# Designing a minibinder against a Pseudoalteromonas GAF domain-containing protein

The starting design is a 69-residue minibinder that lays two helices against a GAF domain-containing protein from Pseudoalteromonas.

Target sequence: MGNITNLTIQLSKPTLSVSAKLKIICKAIKQLVPSADRVSLWAFTEQKSEIFCLMCLNEANEFEFGQILKKNQFTPYFDYILQNRILNAGDARTHTVTQCFTDSYFEPLNIHSLLDLIFHYDFVPTGVICCEHTEQAIEWQESDITALQRIASLTTLFFAKDIAEIGLSQSELTAALNQP

Starting binder: NKEKEIKIIQSIQILIALLKLIELALSDLKRYIEEGKENSEEFKEIKKELKDNIKEFNKIKKELKKELQ

Computed backbone of the complex, before any changes:
């Protein structure tokens, strides 16, 4: 039974908190995208002027959440992800869409490559699945993109509605994410 | 009872997700053929994914059918 099939079964369990679902998804991404040193899921908040980190499995295999990235600081990136479904930035520090992250986001975290897949609910951009590679720029493989497309579809089916309907305030998201 | 209703809803949700994964796999296989990539390792992996998802779909479908009787 393949990893995606197993993920579908895990996510269907009725007793899983939002936090538990997000952790399961982050682990699945890291297994299916071996070049992803960091994996994260983000929600659009504040009328799509921000993205809020719902969950991140970092390079130390620790879970984090709550980071905010703002459109007024990263405008070319936001303009792109509000209009496109995939962002493949092998050399993210020079890519025209992602180079705006270099000084304040990529350098402190040693990030060089980014692969984003934007998922929607009811035809509206709702969130981002993000893979990042540290230390050096790499080329994302076709299998990486395929895996993210599968995971984005499962994310939409299982909990994008929940994310879209929580009210999307930072305090409400933080409270939901602190549930075990 | 309520517990049986939860199991039925769960099974339906799994079947819907598997149908979406089957659709995506078929769409990718078609695209690979159109691009001349049918000998690639990615194509073989997607074929295996499709087979696994269909097998699981049939399993859950049988279980749901019993629950609805």
């Amino acid at each position: 039974m393949g990893n995606i099939t197993n993920l579908t079964i895990q996510l269907s369990k009725p007793t899983l908190s939002v936090s538990a679902k997000l952790k399961i998804i982050c682990k699945a991404i890291k297994q299916l995208v071996p070049s992803a040193d960091r994996v994260s899921l983000w929600a659009f908040t504040e009328q799509k002027s921000e993205i809020f980190c719902l969950m991140c499995l970092n390079e130390a295999n620790e879970f984090e959440f709550g980071q905010i990235l703002k459109k007024n600081q990263f405008t070319p990136y936001f303009d792109y992800i509000l209009q496109n479904r995939i962002l493949n930035a092998g050399d993210a520090r020079t890519h025209t869409v992602t180079q705006c992250f270099t000084d304040s986001y990529f350098e402190p975290l040693n990030i060089h490559s980014l692969l984003d897949l934007i998922f929607h609910y009811d035809f509206v951009p709702t969130g981002v699945i993000c893979c990042e590679h540290t230390e050096q720029a790499i080329e994302w493989q076709e299998s990486d993109i395929t895996a993210l497309q599968r995971i984005a579809s499962l994310t939409t089916l299982f909990f994008a509605k929940d994310i879209a309907e929580i009210g999307l305030s930072q305090s409400e998201l933080t409270a939901a994410l602190n549930q075990p | 009872n309520k517990e049986k209703e939860i199991k039925i809803i769960q099974s339906i949700q799994i079947l819907i997700a598997l149908l979406k994964l089957i659709e995506l796999a078929l769409s990718d296989l078609k695209r690979y053929i159109e691009e001349g990539k049918e000998n690639s390792e990615e194509f073989k992996e997607i074929k295996k994914e499709l087979k696994d998802n269909i097998k699981e779909f049939n399993k859950i479908k049988k279980e749901l059918k019993k629950e609805l009787q």

Every structure and binding outcome here comes from computation rather than experiment.

Binder helix 1 runs from target P14, past target F158 and L154, to target E142. Helix 2 meets target T5 and I9. Binder D28 and E49, one from each helix, form salt bridges with target R150.

Each variant is made from the best design so far, called the template. Residues belong to the binder unless marked as the target's.

## 1. Q13L and N53R

Predicted binding with Q13L and N53R worsens sharply. In the template, Q13 rests against target F158 and N53 hydrogen-bonds to target T5. The variant has no reliable modelled pose, and neither change can be blamed alone.

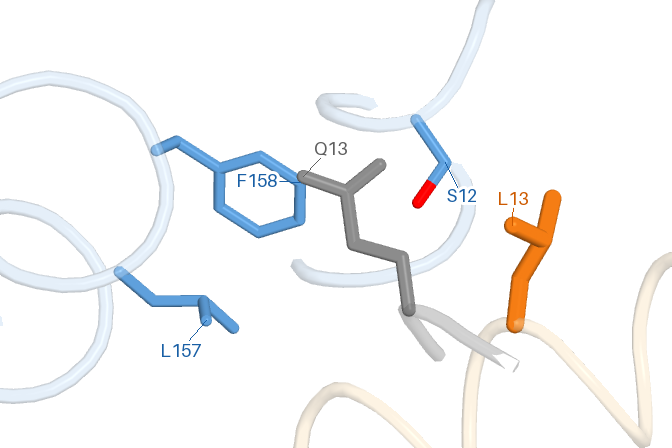
Q13L near target S12, L157 and F158, with the old side chain gray, the new one orange and target residues blue. Here and below, any dashes link polar atoms that lie close in one sampled model; the text counts only contacts that most of the models share.

## 2. E49R and E56K

The affinity expected with E49R and E56K falls far below the template's. E49 normally pairs with target R150, while E56 touches target T5 and I9. Reversing the charge at 49 plausibly repels that arginine, although the variant cannot be placed confidently.

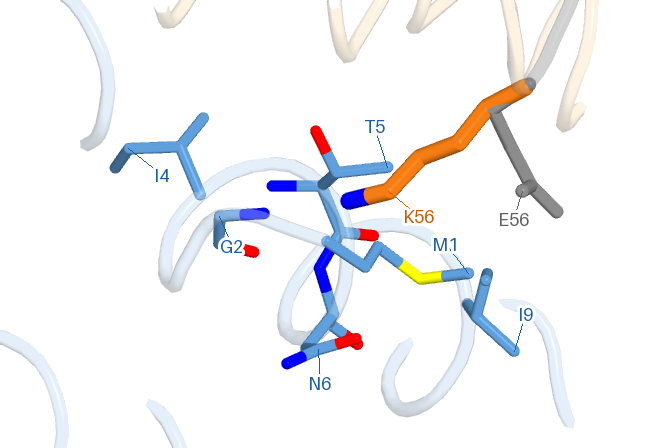
E56K, overlaid on the template's pose, near target M1, T5 and I9.

## 3. Q13M and I14M

The binder with Q13M and I14M is a weaker predicted hit than the template. M13 keeps the contact with target F158, M14 reaches target T8 and I9 as well as S12, and E49 picks up target M1. These added contacts leave the decline unexplained.

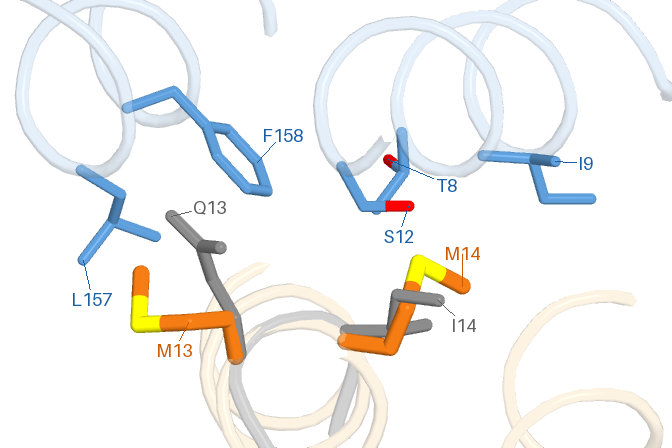
Q13M and I14M with target T8, I9, S12 and F158.

## 4. D28E and D52E

Modelled binding with D28E and D52E worsens greatly. In the template, D28 pairs with target R150, and D52 grazes target M1, G2 and T5. Both changes keep the charge and add a methylene, so reach may matter, but no dependable pose shows where.

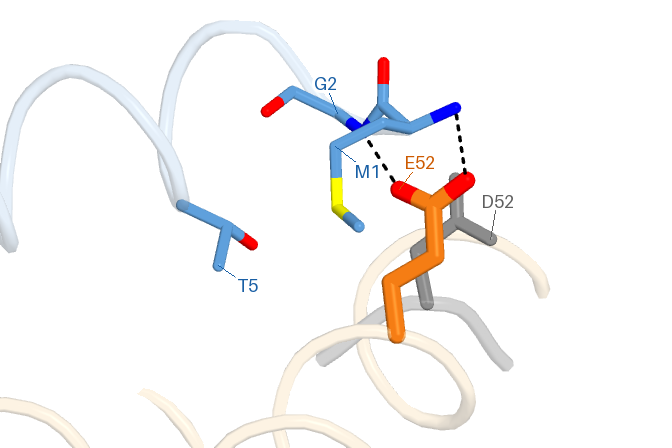
D52E beside target M1, G2 and T5.

## 5. Q10F

The computed affinity conferred by Q10F trails the template's. Phenylalanine lies against target S12 and P14 but cannot make glutamine's hydrogen bond to the target S12 backbone, which likely explains the loss.

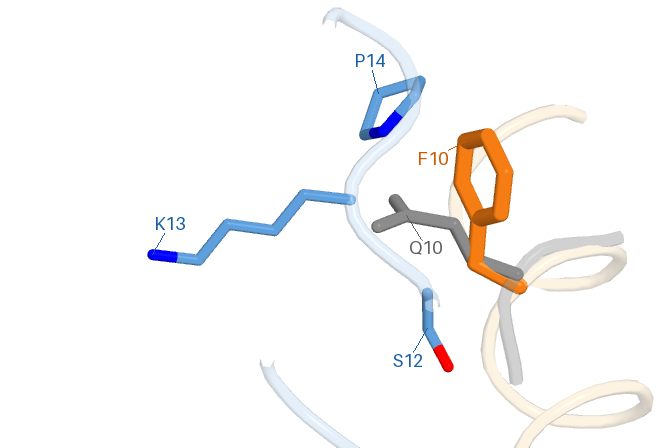
Q10F beside target S12, K13 and P14.

## 6. L18R

The binder with L18R is predicted to be a much weaker hit. L18 only brushes target T5, whereas arginine presses against it, and both N53 and E56 lose their contacts with that threonine. The long, charged side chain may crowd out its neighbours.

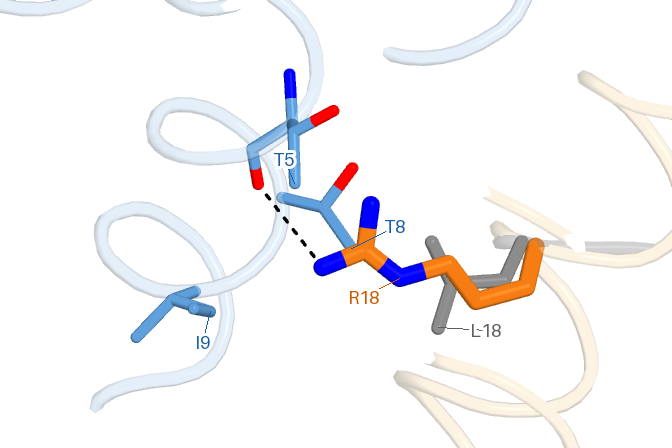
L18R with target T5, T8 and I9.

## 7. K37R and N53F

Predicted binding with K37R and N53F improves greatly, and both enter the template. In the loop, K37 has no lasting target contact, while R37 forms a salt bridge with target E142. F53 trades a hydrogen bond to target T5 for packing against target I4, T5 and R150. An aromatic ring can cover both isoleucine and the hydrocarbon stem of arginine, though this variant cannot divide the credit.

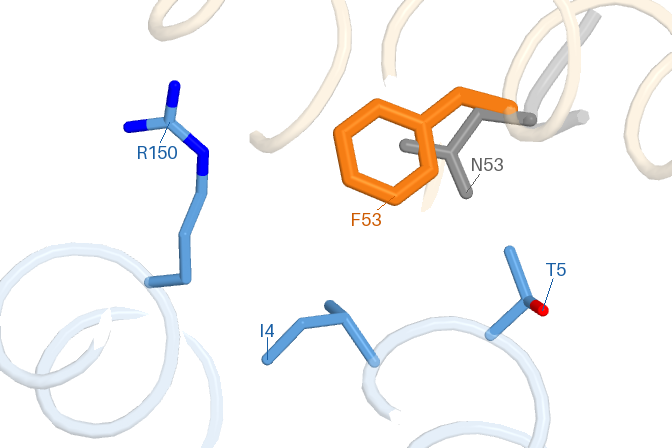
N53F among target I4, T5 and R150.

## 8. Q10F

On the new template, Q10F again lowers the expected affinity. Contact with target S12 survives but the hydrogen bond does not, strengthening the inference that this position needs a polar group.

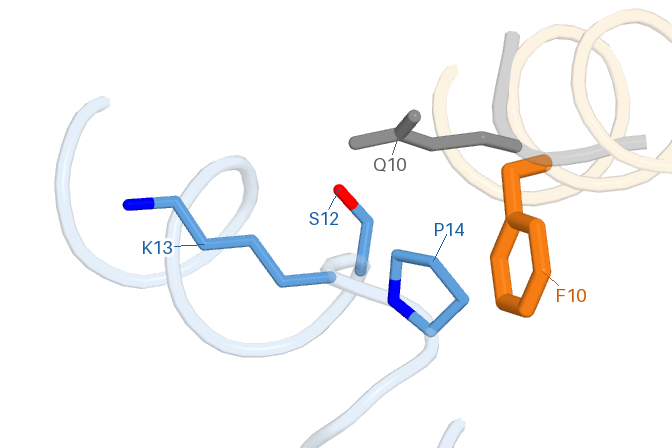
Q10F near target S12, K13 and P14.

## 9. E49P

The binder with E49P is a far weaker predicted hit, with no trustworthy pose. Proline removes the acid that pairs with target R150 and lacks the backbone NH a helix uses, so it may also distort helix 2.

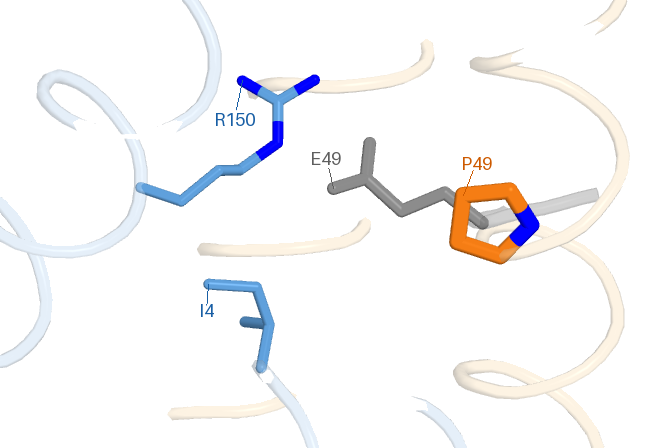
E49P, overlaid on the template's pose, near target I4 and R150.

## 10. I6M and E49D

Computed binding with I6M and E49D worsens. M6 still touches target P14, and D49 still pairs with target R150. K20 gains contact with target S153, but D28 loses its salt bridge. The shorter acid may make the arginine harder to share, though I6M could also contribute.

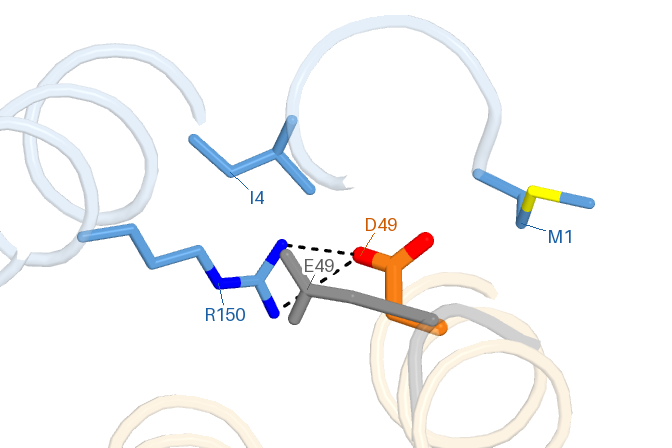
E49D with target M1, I4 and R150.

## 11. L24E

The predicted affinity conferred by L24E exceeds the template's, and the change is kept. Leucine here only skims target Q149, R150 and S153. Glutamate forms a salt bridge with target R150 and a hydrogen bond to target S153, which K20 now also touches. A carboxylate appears to suit this polar patch better than a hydrocarbon does.

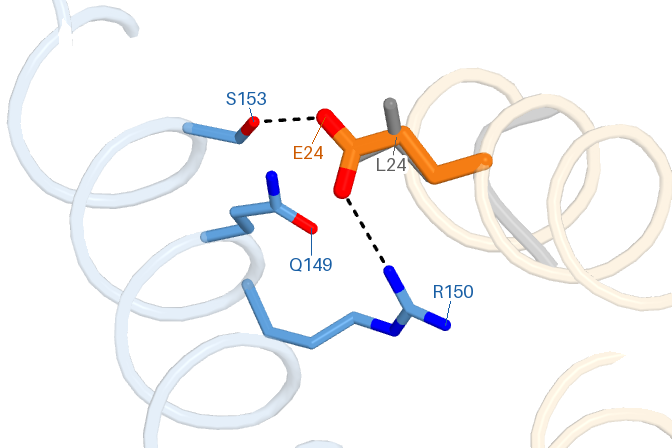
L24E beside target Q149, R150 and S153.

## 12. E42N and E56N

The binder with E42N and E56N is a stronger predicted hit and becomes the template. Position 42 goes from no lasting contact to brushing target E142, S143 and T146, while 56 stays against target T5. The unchanged D52 now touches target M1 and hydrogen-bonds to target T5 and the target G2 backbone. Removing the acids may ease repulsion near target E142 or let D52 settle; the effects are not separated.

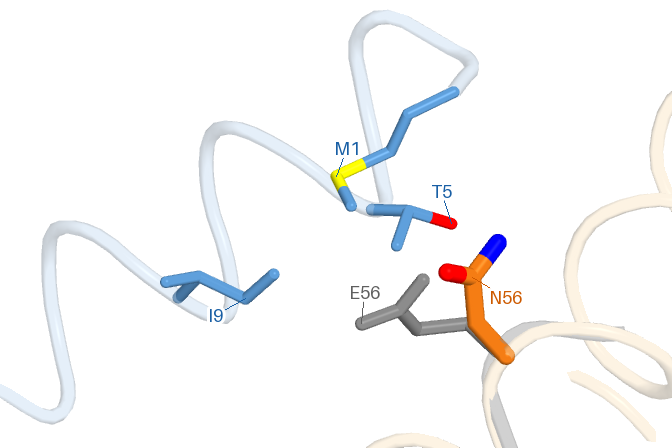
E56N with target M1, T5 and I9.

## 13. E24L and D52T

Modelled binding with E24L and D52T worsens sharply. L24 touches target R150 without glutamate's polar bonds, and T52 loses aspartate's hold on target M1, G2 and T5. F53 also slips off target R150. New contacts from E49 to target M1 and N56 to target T5 apparently cannot compensate.

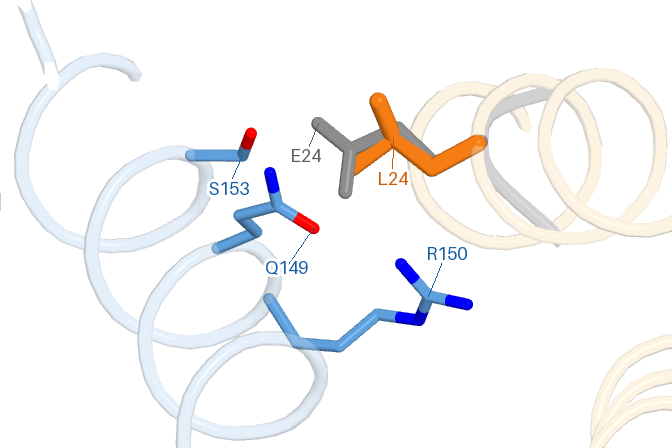
E24L beside target Q149, R150 and S153.

## 14. R37V

The affinity expected with R37V roughly equals the template's, and R37 stays. Valine gives up the salt bridge with target E142, so that bridge seems dispensable. This points indirectly to F53 as the main contributor in variant 7.

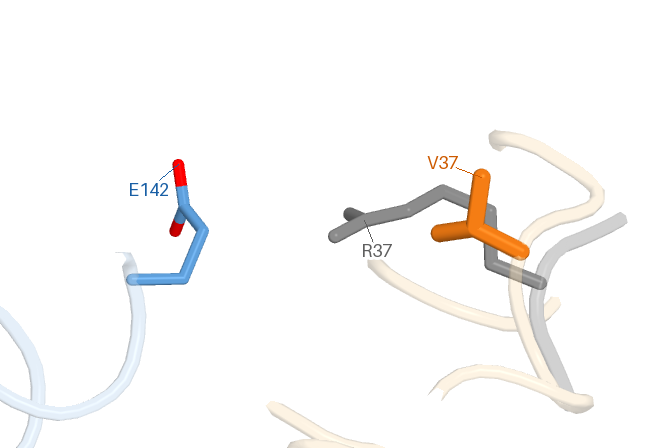
R37V near target E142.

## 15. L21Q and N42S

The binder with L21Q and N42S is a weaker predicted hit. Q21 keeps contact with target I4 and R150 and hydrogen-bonds to the latter's backbone, but loses target L154. S42 adds a hydrogen bond to target E142. Putting an amide in a hydrophobic spot may cost more than these bonds return, though neither change is tested alone.

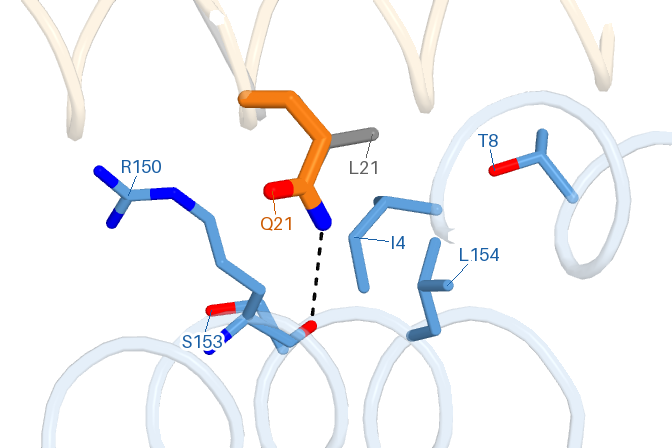
L21Q among target I4, R150 and L154.

## 16. N42R and E49Y

Predicted binding with N42R and E49Y worsens greatly, leaving the pose uncertain. Tyrosine cannot replace E49's salt bridge to target R150, and arginine adds bulk where N42 skirts target E142, S143 and T146. Either could be responsible.

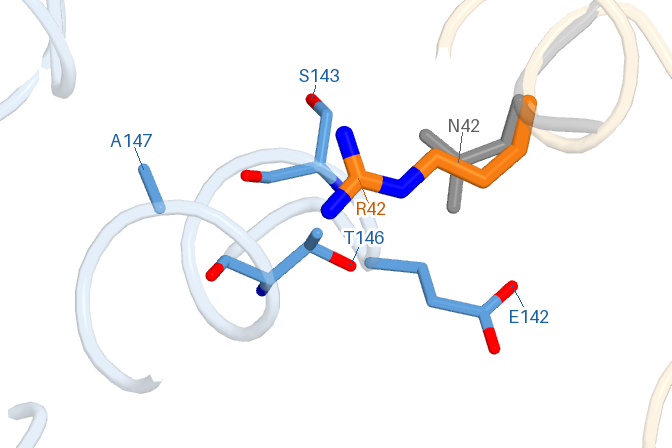
N42R, overlaid on the template's pose, near target E142, S143 and T146.

## 17. I6Y and R31H

The computed affinity with I6Y and R31H about matches the template's, and neither is kept. Y6 loses isoleucine's contact with target P14, and H31 loses a faint one with target E142, suggesting that these edge contacts contribute little.

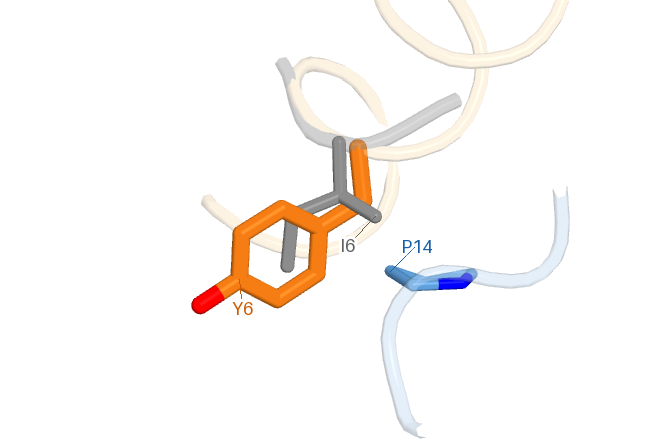
I6Y near target P14.

## What this target wants from a binder

The best design is variant 12, which carries L24E, K37R, E42N, N53F and E56N. It has a confidently modelled interface and is predicted to bind far better than the start.

Final binder: NKEKEIKIIQSIQILIALLKLIEEALSDLKRYIEEGRENSENFKEIKKELKDFIKNFNKIKKELKKELQ

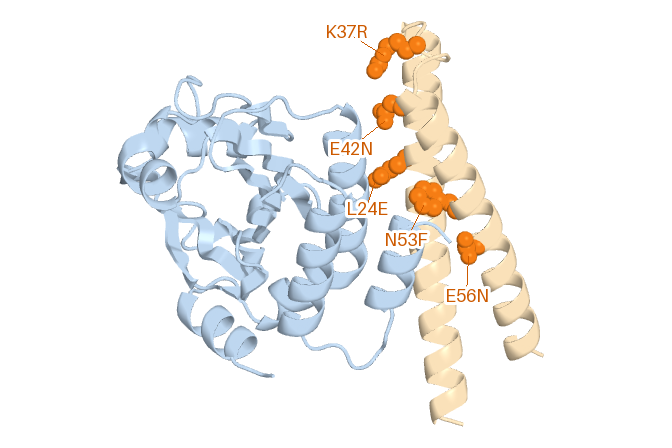
The final complex, with the target pale blue, the binder pale orange and side chains that differ from the start as orange spheres.

The predictions favor surrounding target R150 with acids: glutamate at 24 and 49, and aspartate at 28. Beside them, they favor hydrophobic side chains, with L21 against target I4 and L154, and F53 against target I4 and R150. Hydrogen-bonding groups complete the interface: Q10 at target S12, and D52 at target G2 and T5. Neutral asparagines at 42 and 56 are favored as a pair over glutamates, while positions 6, 31 and 37 appear tolerant.

The predictions disfavor phenylalanine at 10, arginine at 18 and proline at 49. Paired changes also argue, less directly, against other replacements of E49, a polar residue at 21, and altering the length of the interface acids even when their charge is preserved.